The binder covers a stretch of strand and an adjoining loop on a Nudix hydrolase domain-containing protein from the Cyanobacteriota/Melainabacteria group.

Target sequence: MNRPQLSTHLLPLVRPVPNHFTASAVVIEEGHILLVHHRRIGAWLPPGGHIDEGELPHEAAIREVMEETGVQVMVLTPELPVSIDSDAFFLQQPLCMHGVFAVEDGVELYHIDMAYLCAVDRGEAGNMPLLTVAEEVHDAAWIPIDGLGSLNLAKNVREVVDMALLKLRG

Starting design, a 64-residue minibinder: SLAAILLEQVRSGEAQLRAREAQLARSGGAEGDAIRAEVDRMREILVDMRRRQRKTAREEAERQ

Folding the sequences together gives this model.
Amino acid sequence: MNRPQLSTHLLPLVRPVPNHFTASAVVIEEGHILLVHHRRIGAWLPPGGHIDEGELPHEAAIREVMEETGVQVMVLTPELPVSIDSDAFFLQQPLCMHGVFAVEDGVELYHIDMAYLCAVDRGEAGNMPLLTVAEEVHDAAWIPIDGLGSLNLAKNVREVVDMALLKLRG
Amino acid sequence: SLAAILLEQVRSGEAQLRAREAQLARSGGAEGDAIRAEVDRMREILVDMRRRQRKTAREEAERQ
């Protein structure tokens, strides 16, 4: 049985490059996905950002959606196991984890994102909530999924959306 | 186009606002006060959404 060789194609294993961990929210409503256009990135991607000290990753995704777009969401995840130990627990599963290599201010690093599948928490049935934008965000929009090909999407976004759509069907 | 997508969002938001305003007209007391606060917030958001849509539409027209 042959094993795929994945590690050498995904990361430069010999370089001491820092990992910056982020969390993002993949929010799909009525055939639309919630995306933001960040000023510094110049591309469309799901809302997300840095995980604060003491914050759990899924909490960061929820917070970032609210901060960047004004939308309240909840994480969709498989039913979590219950720990038999009173001081242990299981956390919400991301839809996926994905990474990109970047150079910021001359420093090489990996952005490692935990992408969470989310649903709108307080929306009217069949409605897409109104969107605000944070200062660091150029714009925010509910983008028709069949219109994604016309946008400059950040790396991996199309693949993440495809994974989300598959999960929502099953 | 992005400008068209954003316009559809503005129109959807305007419809949501009209529905909430109708609900406010039928309400009173503490419930009415909460709905009024939400309506005021929605109006503020829509001003900004319209502004962003118009900016995008101008930028797209200038690139043509």

Binder helix 1 lies across target W44 and A141 to P144, reaching the loop at M128. Helix 2 runs along target L130 to V133 and on to D139. All structures and binding outcomes here are computed, with nothing measured. Each candidate is compared with the working design, the best so far, and its edit carries forward only if it improves on that design.

The first candidate is R52V, in helix 2. R52 hydrogen-bonds to the backbone of target L131, rests against V133 and forms a salt bridge with D139. Today's predicted call: it greatly reduces binding. The variant cannot be placed reliably on the target. Valine is short and uncharged, so losing both polar links is the likely cause.

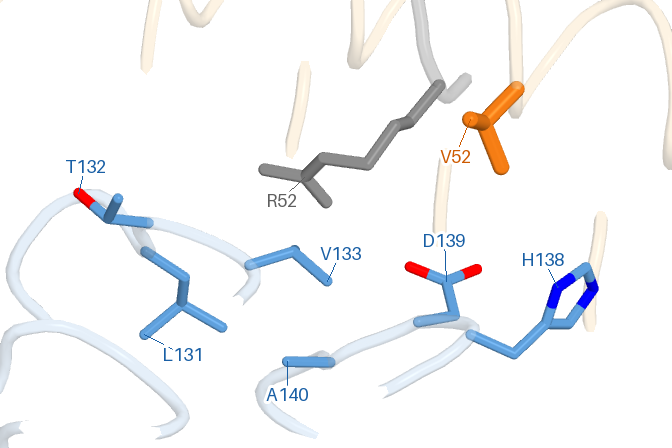
R52V, with the old side chain in gray, the new one in orange, and target residues including L131, V133 and D139 in blue. Dashes in these pictures mark polar contacts in a single prediction; the discussion ignores those that don't recur across predictions.

L46G removes a helix 2 side chain that leans on target L130. On a quick computational pass, it seems to hurt binding badly. G46 has no stable contact with the target. The edit probably costs hydrophobic cover for L130, and glycine may also weaken the helix.

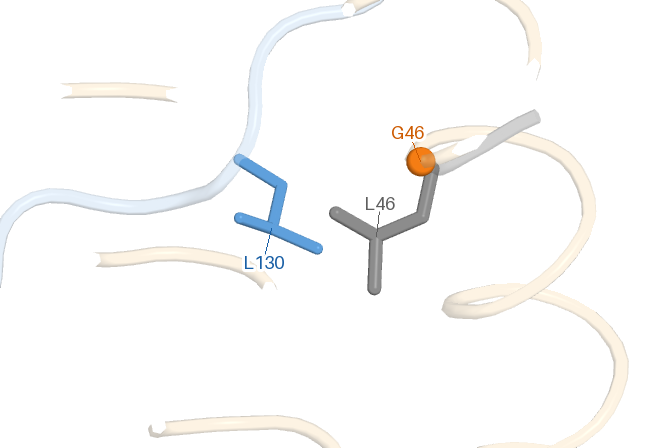
L46G beside target L130.

L2F puts an aromatic ring near the start of helix 1, where leucine touches target W44. It is worth a look, because it is predicted to impair binding severely. No dependable bound arrangement emerges. One possibility is that the rigid ring fits poorly in the space leucine occupies.

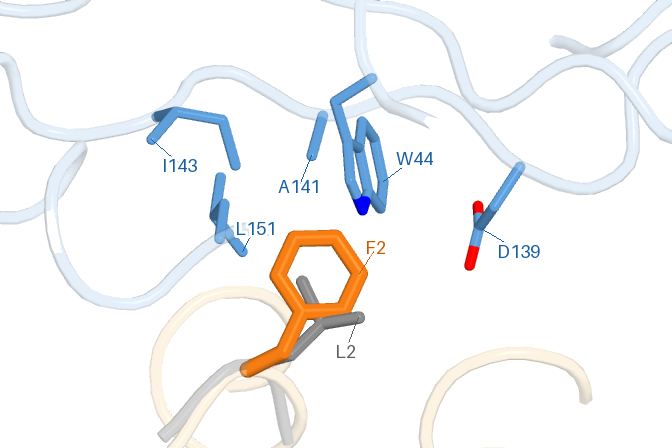
L2F laid onto the earlier design's pose, near target W44, I143 and L151.

K55R changes a helix 2 lysine that only grazes target H138. The modelled grip on the target tightens, and K55R joins the working design. R55 lies against H138, hydrogen-bonds to its side chain and backbone, and forms a salt bridge with target D139. Arginine's flat guanidinium group can donate hydrogen bonds in several directions. That appears to outweigh the nearby positive charge of target R39 and the loss of packing between binder Q16 and target L130.

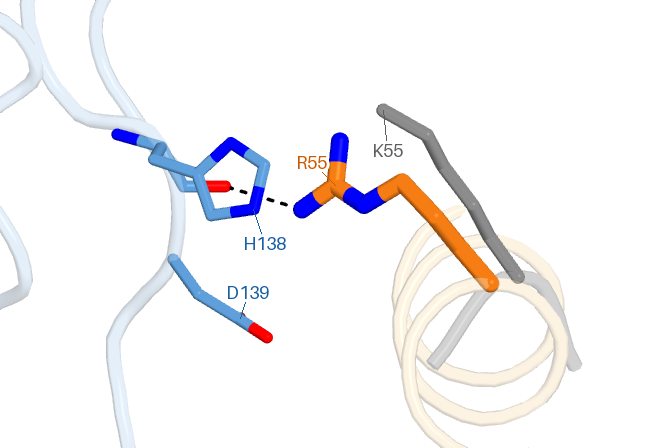
K55R beside target H138 and D139.

M49I edits another helix 2 residue that sits against target L130. The predicted call is a large reduction in binding. I49 still reaches L130, but binder R52 stops packing against target D139, and R55 loses its packing and side-chain hydrogen bond with target H138. Isoleucine branches close to the backbone, which may shift the helix enough to disturb these neighbours.

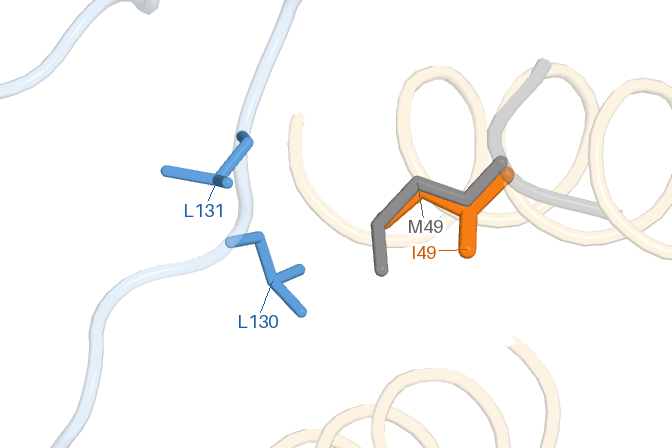
M49I beside target L130 and L131.

I5R brings a charge to helix 1, where isoleucine nestles against target I143 and P144. A quick pass predicts that it hurts binding heavily. The binder's position becomes uncertain, plausibly because a long, charged side chain is a poor partner for this nonpolar patch.

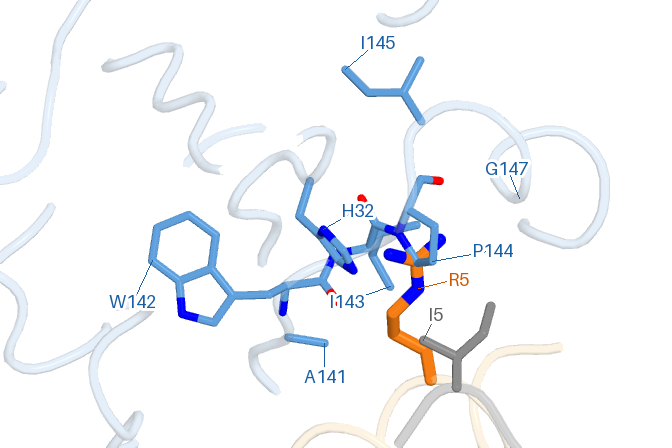
I5R laid onto the earlier design's pose, near target W142, I143 and P144.

L2V shortens a leucine that, in the working design, touches both W44 and L151 of the target. It merits a look, because it hardly moves predicted binding. V2 keeps both contacts, while binder L6 gains packing against target D139 and R55 loses its hydrogen bond to the target H138 side chain. A smaller aliphatic residue seems sufficient here, but with no clear gain, L2 stays.

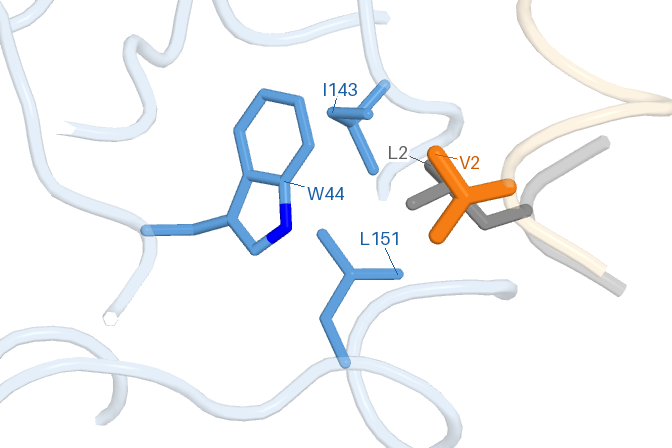
L2V among target W44, I143 and L151.

L6T places a small polar residue in helix 1, where leucine just brushes target D139 and A141. The computed grip loosens sharply, and the model settles on no trustworthy complex. The sparse contacts of L6 do not explain so large an effect. Leucine may support the binder's own structure, since threonine is less favorable in a helix.

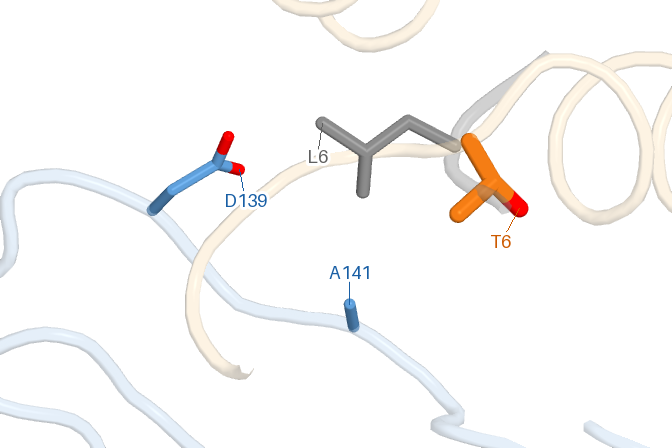
L6T laid onto the earlier design's pose, near target D139 and A141.

L46F enlarges the helix 2 leucine that leans on target L130. Today's prediction: binding falls steeply. Despite its size, F46 makes no lasting target contact. With glycine also faring badly, the position seems to need something close to leucine's size and shape.

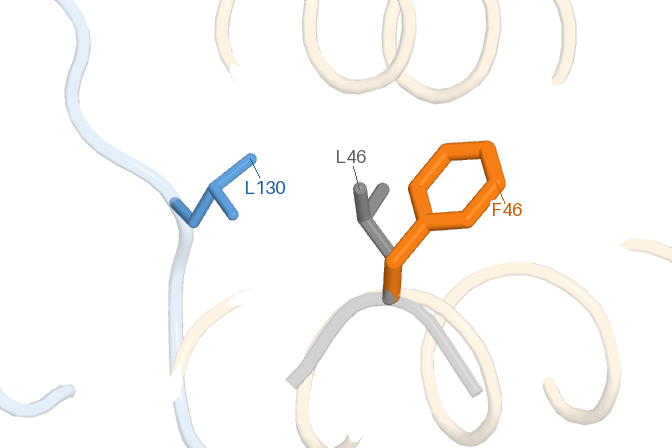
L46F beside target L130.

R55A trims the binder arginine that engages target H138 and D139. In a quick modelling pass, it seems to hurt binding. A55 has no consistent hold on the target, which supports the idea that arginine's hydrogen bonds and salt bridge account for its advantage over lysine.

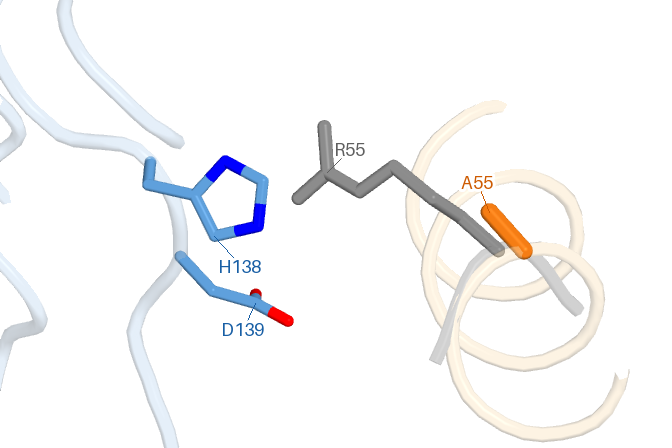
R55A beside target H138 and D139.

M42V shortens a helix 2 methionine that also rests on target L130. It deserves a look, because it impairs predicted binding. V42 scarcely reaches L130, and binder L46 loses its contact there. Binder Q16 regains packing against L130 but gives up its hydrogen bond to the target M128 backbone. Valine is probably too short to maintain the fit around the loop.

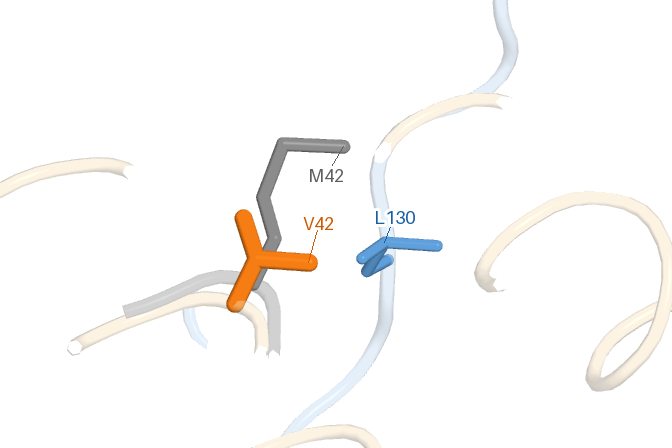
M42V beside target L130.

M42F replaces that same methionine against target L130 with a ring. The grip is expected to loosen greatly. F42 still touches L130, so the contacts alone leave the result unexplained. Taken with valine, it suggests that methionine's combination of reach and flexibility matters.

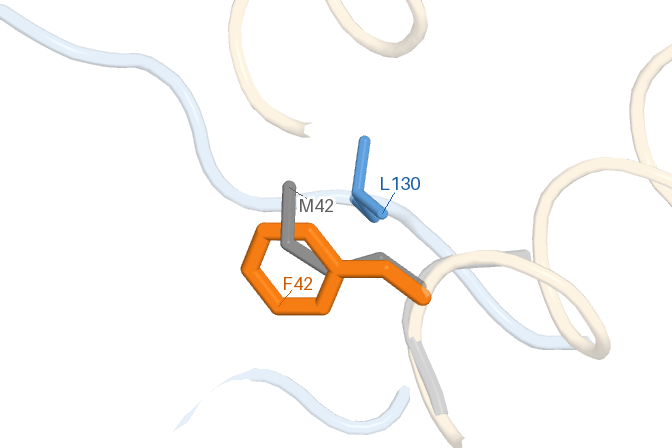
M42F beside target L130.

L6F adds bulk where the binder's leucine lightly meets target D139 and A141. The computed call is much weaker binding, with no well-defined placement on the target. Both a smaller polar residue and a larger nonpolar one fare badly here, which hints at a shape requirement that the target contacts do not reveal.

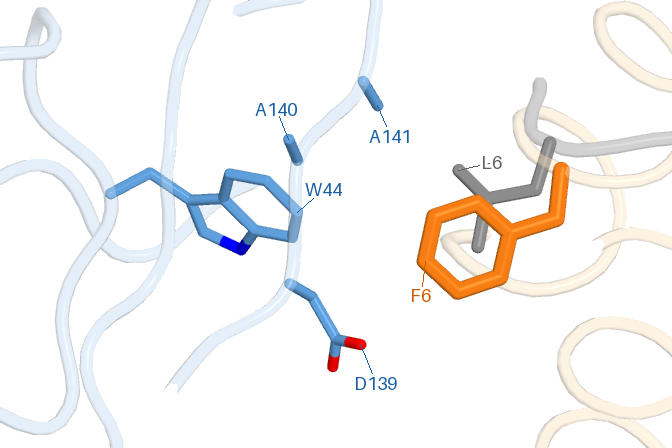
L6F near target W44, D139 and A141.

Q9R changes a helix 1 glutamine that touches target A141 and hydrogen-bonds to the backbone of W142. On a quick pass, predicted binding suffers severely. The model gives no reliable view of new contacts. Arginine is likely too long for a position so close to the strand, and it lacks the amide's ability to accept a hydrogen bond.

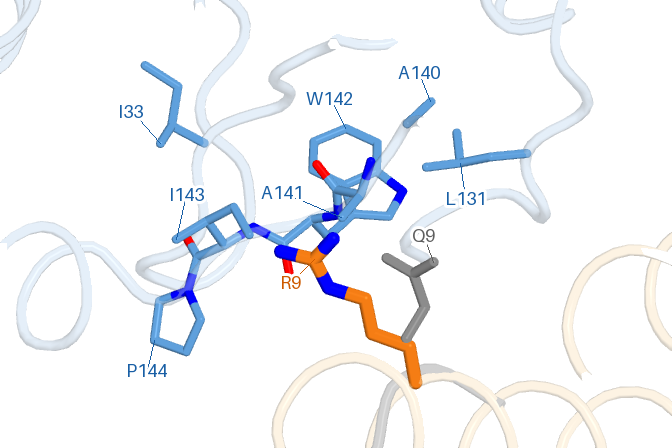
Q9R laid onto the earlier design's pose, near target A141, W142 and I143.

Q9N shortens that glutamine, the partner of target A141 and W142, by one carbon. It is worth a look, because it improves predicted binding, and it joins K55R in the working design. N9 keeps the A141 contact and the backbone hydrogen bond, and now also lies against W142. Farther along helix 1, Q16 regains packing with target L130 and R20 gains packing with target E124. The shorter amide may let the helix sit closer to the target.

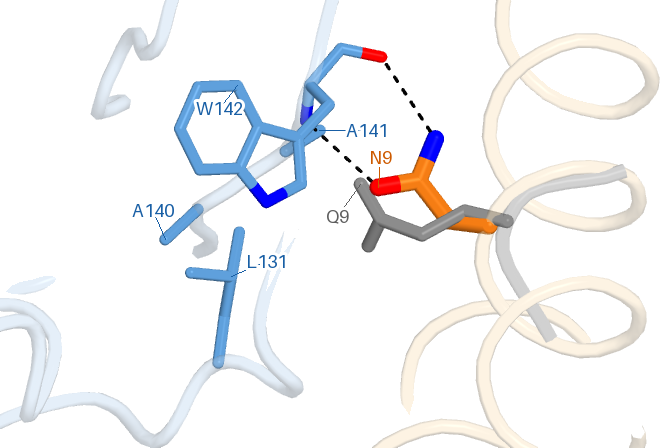
Q9N near target L131, A141 and W142.

L2Y puts a ring with a hydroxyl in place of the leucine touching target W44 and L151. The predicted grip loosens. Y2 keeps W44 and trades L151 for packing and a hydrogen bond with target D139, while binder R51, R52 and R55 pick up contacts with target E135. However, binder N9, Q16 and R20 lose their packing against target A141, L130 and E124, respectively. The ring probably shifts helix 1 at a cost the new contacts cannot repay, in keeping with phenylalanine's poor showing here.

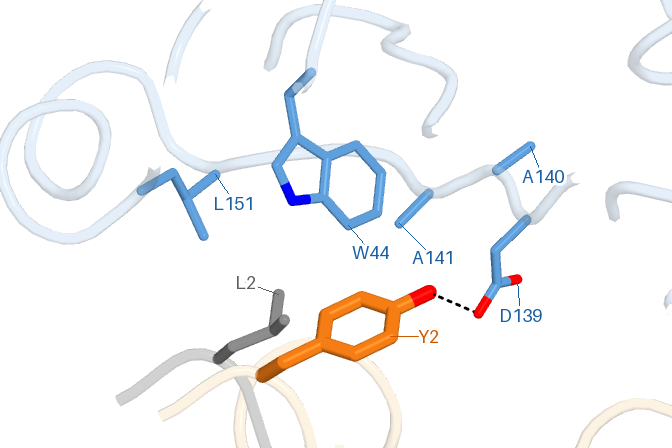
L2Y near target W44, D139 and L151.

R20K swaps one positive residue for another in helix 1, where arginine lies against target E124 and forms a salt bridge with it. Predicted call: it does essentially nothing to binding, so R20 stays. K20 has no persistent target contact, suggesting that this salt bridge contributes little, perhaps because water competes for the charges.

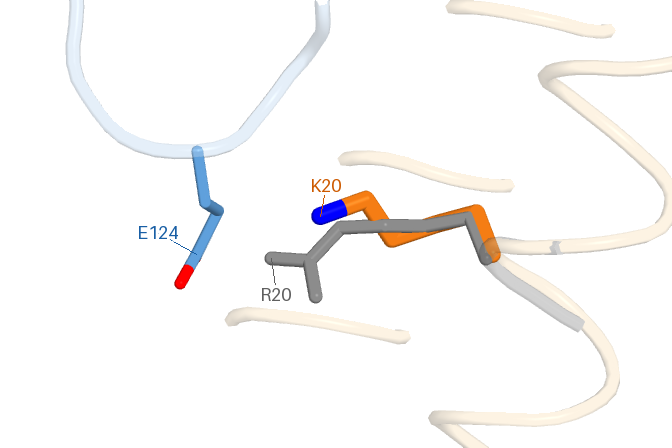
R20K beside target E124.

The best design overall is Q9N/K55R. It is predicted to bind far better than the starting design, and its interface is modelled with confidence.

Final sequence: SLAAILLENVRSGEAQLRAREAQLARSGGAEGDAIRAEVDRMREILVDMRRRQRRTAREEAERQ

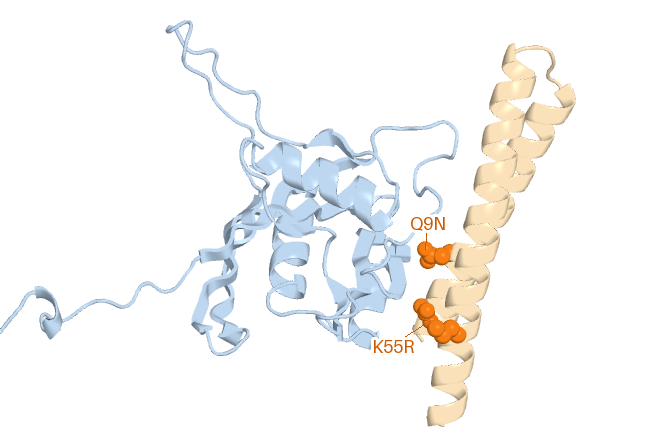
The whole final complex, with the target in pale blue, the binder in pale orange and the Q9N/K55R side chains as orange spheres.

The predictions favor a binder that surrounds target L130 with well-fitted nonpolar side chains from helix 2: methionine at 42 and 49 and leucine at 46, alongside the untested I45. Farther along that helix, they favor arginine at 52 and 55, reaching the target backbone at L131 and H138 and pairing with D139. On helix 1, they favor a short amide at 9 for the backbone of target W142, isoleucine at 5 against target I143 and P144, leucine or valine at 2 against target W44 and L151, and leucine at 6 despite its light contact. Binder position 20 takes arginine or lysine about equally well.

The changes to avoid, by these predictions, are aromatic rings at binder positions 2, 6, 42 and 46, arginine at 5 or 9, branching next to the backbone at 6, 42 or 49, and cutting back the side chains at 46, 52 or 55.